Interviewer: What chemical problem does this site pose?

Designer: The target, the GTP-binding protein Era from Rhodobacterales, presents greasy side chains mixed with acidic and basic ones. A binder has to cover the greasy parts while leaving the charges either water or a partner. Every structure and outcome here comes from computation, and none is measured.

Interviewer: The target sequence is: MAARLTTDLWVRAYLKRLELANIPGYVTAHGQQSSGAVLVKCARLDGTAQSYERRIDLMTGASAWMLLHDGPEAEVDASIAKQRSFDPDLWVIEIESRDGRTLLDEEGLSD

The starting helical minibinder is: PSRRERYEQLGKEFLDVMRELKREGADPEDARVLRRLFGWAMHALEIEDERVRRRQALAYVDAMEKIASKGGYEEFLEFLEKMRRVIRA

Co-folded model of the target and the binder:
């Protein structure tokens, strides 16, 4: 078995899941197609946002979506821009979700 | 210079050293991982608790050093030693 989803295919699948759940989602920064990391910005539409990135915990080796920032949207945006300045291969997906649903805990997206 | 100014300077130097790595033909996969790890380290440097900040940022530096040592990226290793000194100050 050789098939691993490239990052672009994972992103397409995620956007489809969002569409089916009626959550608007957009690619706001295009990263490296096959192996770029993914950051998800959840805009709560009340002036706040959260950012999540799937990271490997260097102490345990486990991967998980990690909450990186939670607060005023401008501060989250600044944090994202800073991270992209060091890692231009990073994909950024912005979703608009008033209740904070991201679907990142669902089967096929959580790992 | 302030702590924030020292961290900002690390970011500028990182970008310079990564351009040199690319110019020298470093493995593109190593470069991608180093950029990712550096971004994570810079995020860890935002932690207010000094003990936690130092521990987490240095763990990412250790991971970068392992990659750079295996790849023979000597200028990057020199940068990492400077980064350690800034984190520990």

Each step modifies the best design so far, the parent. The first is E46→L, in binder helix 2, where the glutamate grazes target K82. Tell me if it compromises binding.

Designer: Yes, predicted binding is compromised. The variant has no reliable placement on the target. Leucine may suit the neighbourhood of a lysine less well than an acid does.

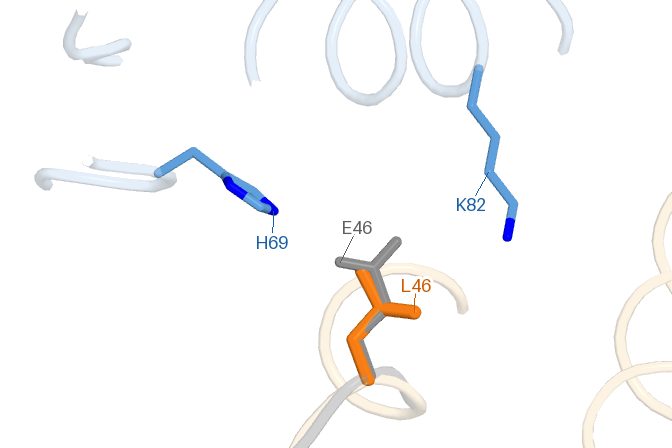
E46→L is overlaid on the parent's pose near target H69 and K82, with the old side chain gray, the new one orange and target residues blue. The close-ups each come from a single predicted structure, whose polar contacts are dashed; the description keeps to bonds found in a majority of the models.

Interviewer: Next is G11→L/R32→L/R35→L/H43→Y. On the binder, G11 grazes target F86, while R32 contacts target Q32 and D89 and hydrogen-bonds to S35. Binder R35 lies against target F86, D87 and P88 and salt-bridges D89, and binder H43 touches target L68 and hydrogen-bonds to its backbone. Any binding benefit?

Designer: None. It's a large predicted liability, with no convincing complex. Removing two arginines beside an acidic loop is a plausible cause, but the four mutations can't be separated.

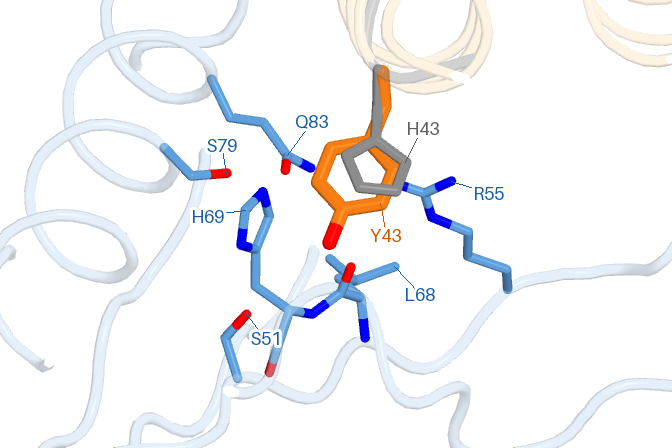
H43→Y is overlaid on the parent's pose near target R55, L68 and H69.

Interviewer: How's binding affected by R32→H alone, at the helix 2 arginine that reaches target Q32, S35 and D89?

Designer: Very negatively in the prediction, which finds no dependable pose. Histidine is shorter and mostly neutral, so it probably can't match arginine's reach or its attraction to target D89.

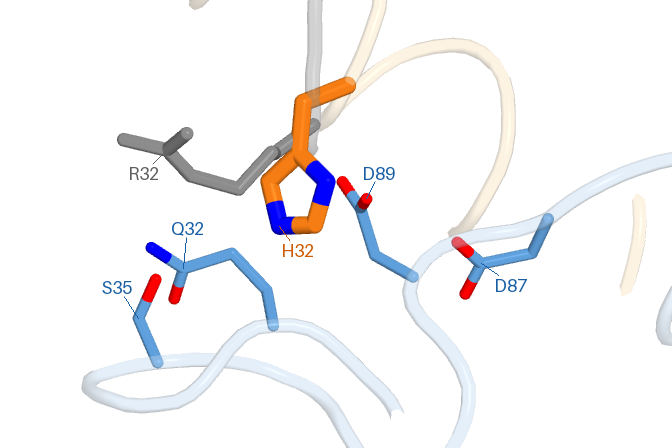
R32→H is shown with target Q32, S35, D87 and D89.

Interviewer: In L15→Y/E29→D/R35→K/A59→L, the arginine is the one bridging to target D89. Binder L15 brushes target S85 and F86, E29 brushes target S35, and A59 brushes target L58. Tell me if this compromises binding.

Designer: Yes, it's predicted to be badly compromised, and the binder's placement is uncertain. Lysine keeps the charge but loses arginine's forked hydrogen-bonding group. That may matter, as may the other three mutations.

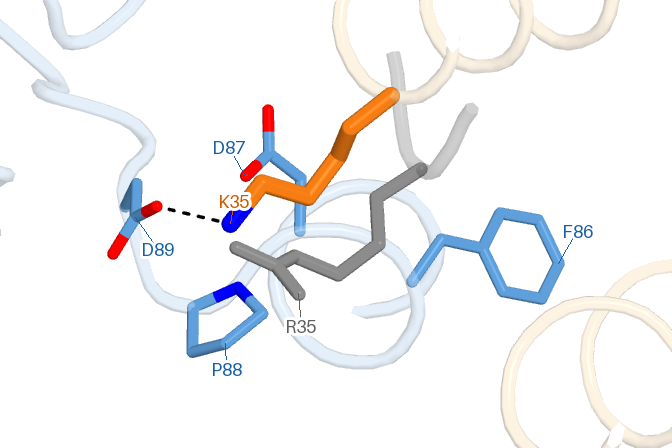
R35→K is shown with target F86, D87, P88 and D89.

Interviewer: R35→F/F38→N/M42→A/E46→Y replaces that same arginine, two helix 2 residues resting against target F86, and the glutamate near target K82. Any binding benefit?

Designer: None. The modelled loss is large, and no clear pose emerges. The set probably strips hydrophobic cover from target F86 while removing useful charges.

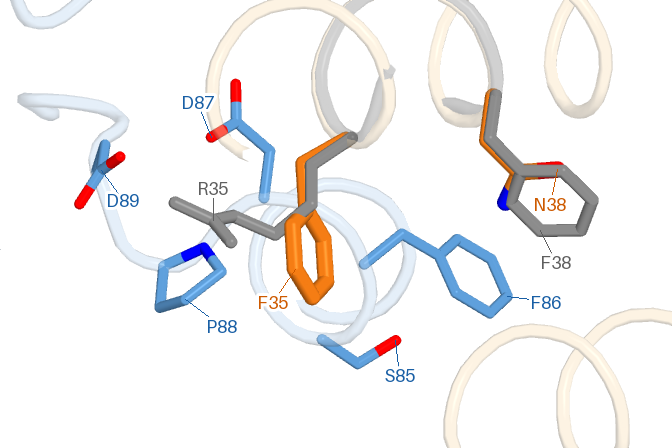
R35→F/F38→N is overlaid on the parent's pose near target S85 through D89.

Interviewer: How's binding affected by L15→K, in helix 1, where the leucine only skims target S85 and F86?

Designer: Positively, by prediction, and this becomes the parent. Binder K15 settles against target F86. Its methylene chain can probably lie along the ring while its charged tip stays in water.

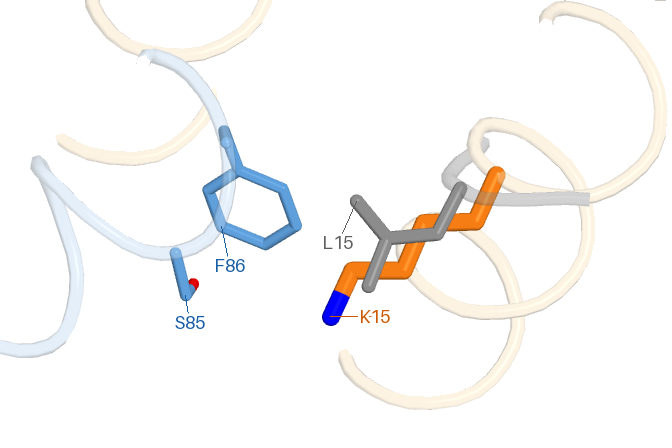
L15→K is shown with target S85 and F86.

Interviewer: Binder G39, in helix 2, lightly touches target Q83 and F86. Tell me if G39→A compromises binding.

Designer: It doesn't; it strengthens predicted binding, and A39 is carried forward with K15. The alanine keeps those light contacts and adds one with target D87. Its methyl may fill a small gap or steady the helix, since alanine favors helices more than glycine does.

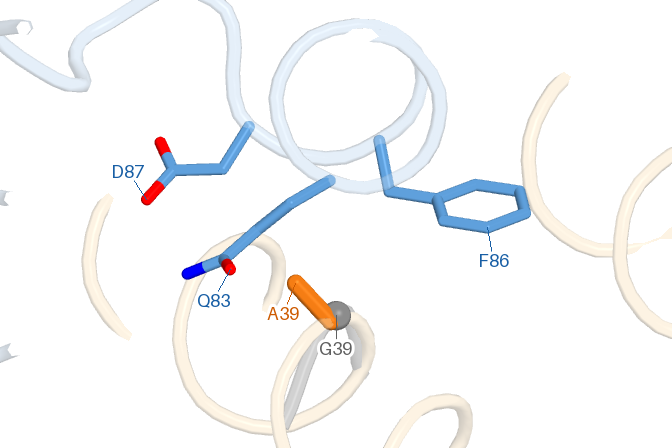
G39→A is shown with target Q83, F86 and D87.

Interviewer: Its neighbour W40 hydrogen-bonds to target E53 and lies across E53 and R55, on a strand. Any binding benefit from W40→Q?

Designer: None. It's a predicted liability. Glutamine keeps the hydrogen bond and the contact with target R55 but loses the packing against E53, and binder K15 loses a contact it has in this parent with target S85. The ring's broad surface seems useful in this background.

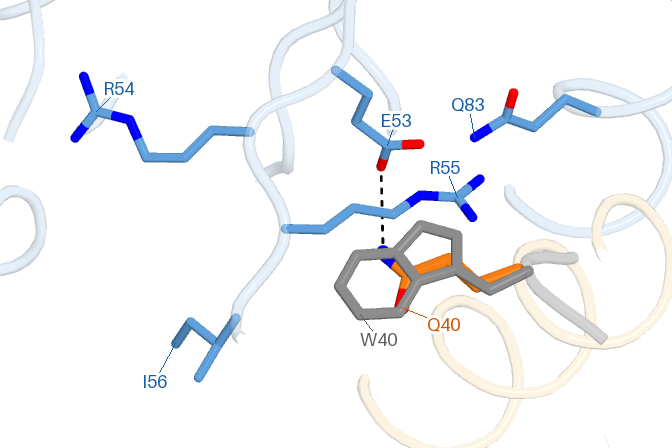
W40→Q is shown with target E53, R55 and Q83.

Interviewer: In the current parent, binder E46 hydrogen-bonds to target H69 and salt-bridges K82. How's binding affected by E46→W?

Designer: Negatively, by a wide computed margin. Tryptophan rests against target H69 and S79, but both polar links disappear. As with leucine, hydrophobic bulk seems a poor substitute for the carboxylate.

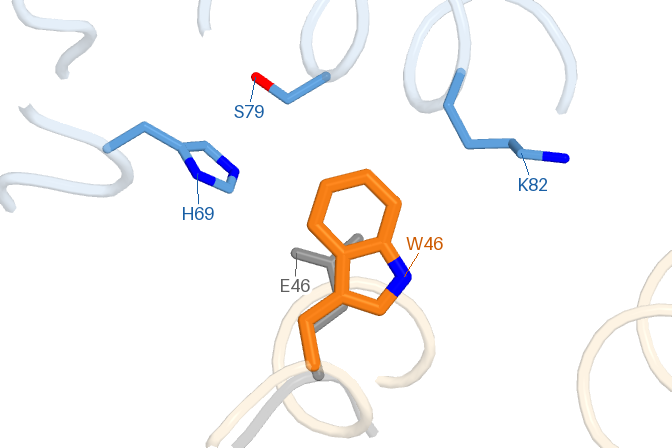
E46→W is shown with target H69, S79 and K82.

Interviewer: E24→R/E29→A/V33→P/I47→E changes one binder residue in helix 1, two in helix 2 and one in a loop, none in sustained contact with the target. Tell me if it compromises binding.

Designer: It doesn't; predicted binding strengthens, and all four join the parent. The new residues make no lasting target contact either, so contacts don't explain the gain. An effect on the binder's shape or charge distribution is possible, with no single mutation earning the credit.

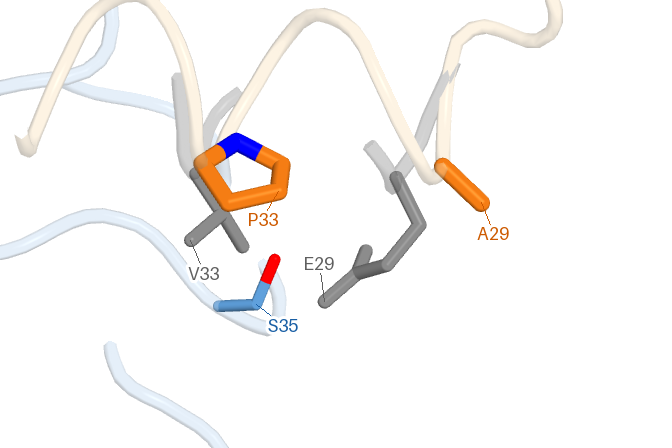
E29→A/V33→P is shown with target S35.

Interviewer: In this new parent, binder W40 still meets target E53 and R55 as before. Any binding benefit from W40→Q here?

Designer: No benefit, no real harm in the prediction, so W40 stays. Glutamine touches target R55 but makes no hydrogen bond to E53. Since the same mutation hurts the earlier parent, tryptophan's value apparently depends on the rest of the binder.

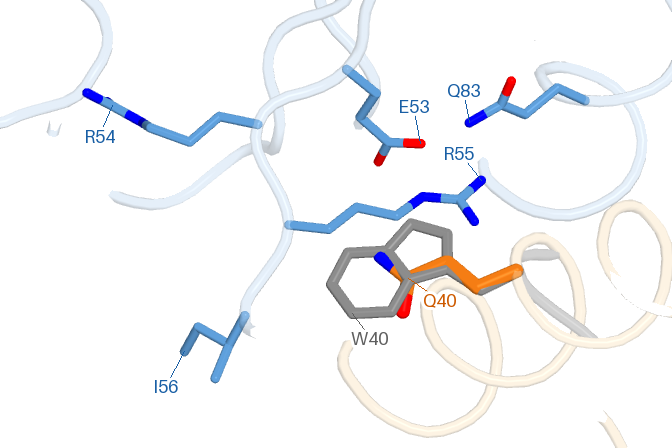
W40→Q is shown with target E53 through I56 and Q83.

Interviewer: Binder R35 now contacts target P88 and salt-bridges D89. Binder R36 leans on target A37, F38 on target F86, and E46 hydrogen-bonds to target H69. How's binding affected by R35→W/R36→T/F38→Y/E46→S?

Designer: Very negatively, as modelled, with no trustworthy pose. Losing the salt bridge and shortening two polar side chains could each contribute, as could adding a hydroxyl beside target F86.

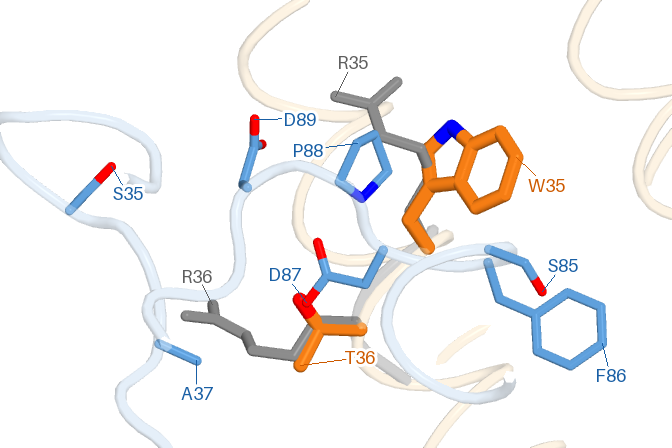
R35→W/R36→T is overlaid on the parent's pose near target A37, F86, P88 and D89.

Interviewer: R32→Y/R35→M/A39→H/A63→W replaces both arginines touching target D89, the alanine near target Q83, F86 and D87, and a helix 3 alanine grazing target L58. Tell me if it compromises binding.

Designer: Yes, predicted binding falls sharply, and the complex is poorly defined. Target D89 presumably loses its positive partners, and large rings may crowd the spaces the alanines occupy.

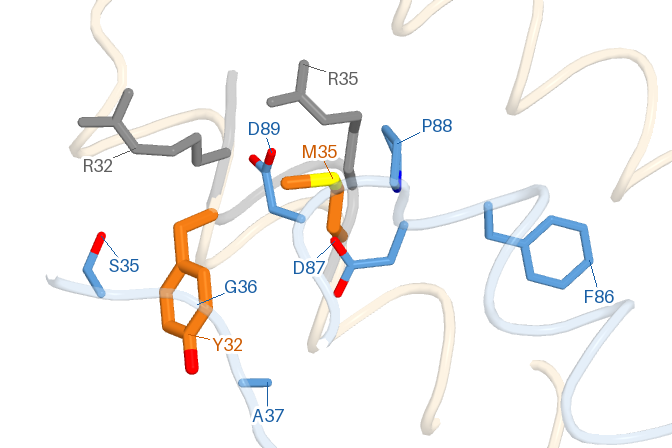
R32→Y/R35→M is shown with target S35, F86, P88 and D89.

Interviewer: Binder Q56, in helix 3, has no persistent target contact. Any binding benefit from Q56→V?

Designer: None. It's a large predicted liability, though valine makes no steady contact either. Binder R32 gains contact with target S35, and binder A39 gains packing against target F86 and a backbone hydrogen bond to Q83, but binder E46 loses its bond to target H69. A beta-branched residue may disturb the helix and shift the interface.

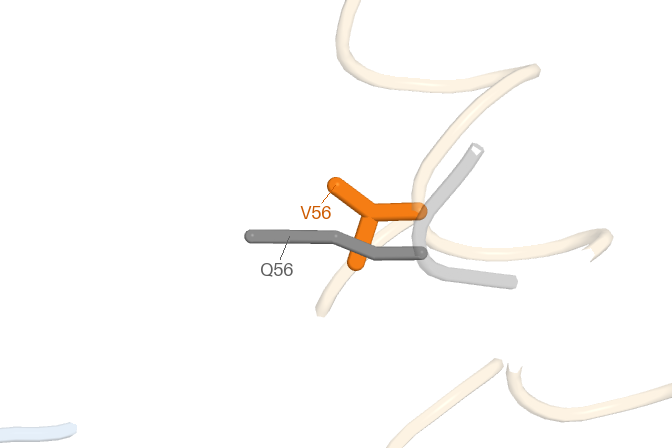
Q56→V is shown, with no target residue near enough to draw.

Interviewer: How's binding affected by L10→I, at a helix 1 leucine that also lacks regular target contact?

Designer: Negatively, the prediction says. Isoleucine stays off the target, yet binder A39 again gains the backbone bond to target Q83 while binder E46 loses target H69. That suggests a similar indirect shift from beta branching.

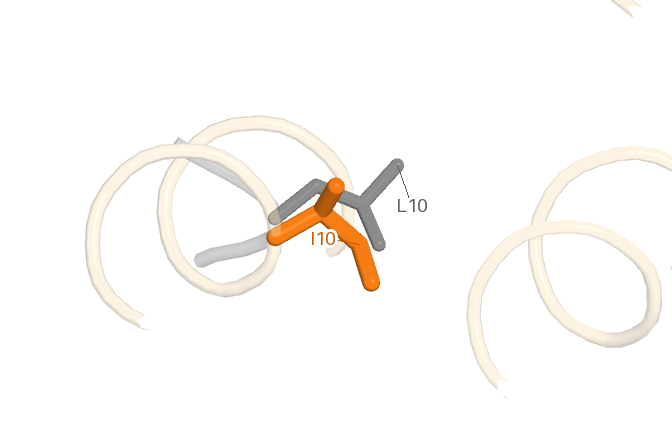
L10→I is shown, with no target residue near enough to draw.

Interviewer: Binder K15 lies against target S85 and F86, and A39 skims target Q83, F86 and D87. Binder E46 bonds to target H69, and A63 grazes target L58. Tell me if K15→T/A39→I/E46→Q/A63→S compromises binding.

Designer: Yes, severely, according to the prediction, and no credible pose remains. Isoleucine may be too large for alanine's space, but the set also removes the helpful lysine and the carboxylate, so the cause is unresolved.

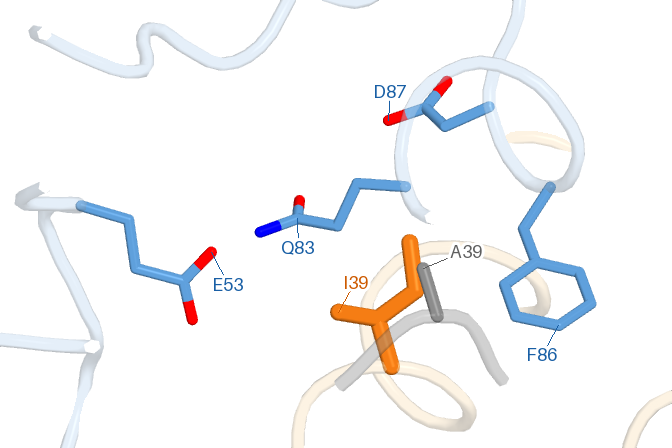
A39→I is shown with target E53, Q83, F86 and D87.

Interviewer: K15→N/R32→I/L37→V/A59→I changes that lysine, the arginine touching target D89, a helix 2 leucine without steady target contact, and the helix 3 alanine at 59, which brushes target L58. Any binding benefit?

Designer: None. It's a computed liability. Binder I59 now sits firmly against target L58, but N15 only skims target S85 and F86, and I32 only skims target Q32 and D89. The added hydrophobic contact apparently can't offset the other changes.

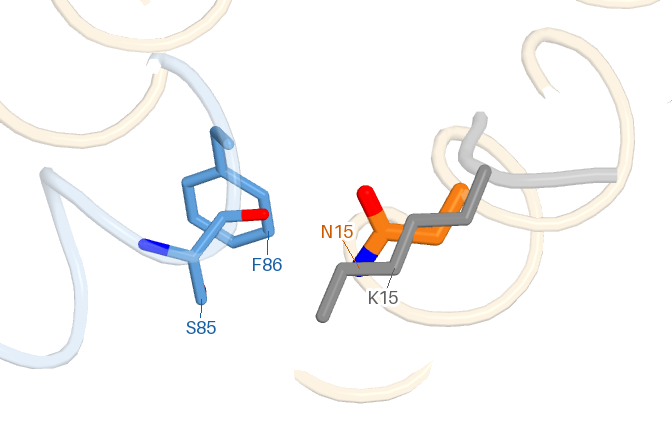
K15→N is shown with target S85 and F86.

Interviewer: Which design comes out best overall?

Designer: The one carrying L15→K/E24→R/E29→A/V33→P/G39→A/I47→E. It's predicted to bind far better than the start, with a confidently modelled interface. Its sequence is: PSRRERYEQLGKEFKDVMRELKRRGADPADARPLRRLFAWAMHALEEEDERVRRRQALAYVDAMEKIASKGGYEEFLEFLEKMRRVIRA

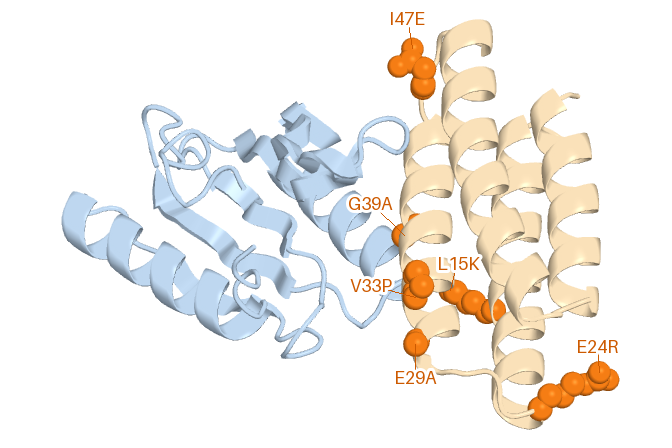
The final complex is shown with the target pale blue, the binder pale orange and side chains that differ from the start as orange spheres.

Interviewer: So what does this target want from a binder?

Designer: The predictions favor surrounding target F86 with the binder's hydrophobic F14, F38 and M42, the long chain of K15 and a small alanine at 39. They favor binder arginines at 32 and 35 beside target D89, although 35 is never changed alone, and glutamate at 46 for target H69.

Around these, binder R36 meets target A37, H43 meets target R55 and L68, and Y60 covers target L58. Binder W40 spans target E53 and R55, though glutamine serves about as well in the final background.

The predictions argue against histidine at binder position 32, hydrophobic replacements at 46 and, less certainly, bulk at 39. They also disfavor the beta-branched isoleucine at 10 and valine at 56, even though neither position holds the target directly.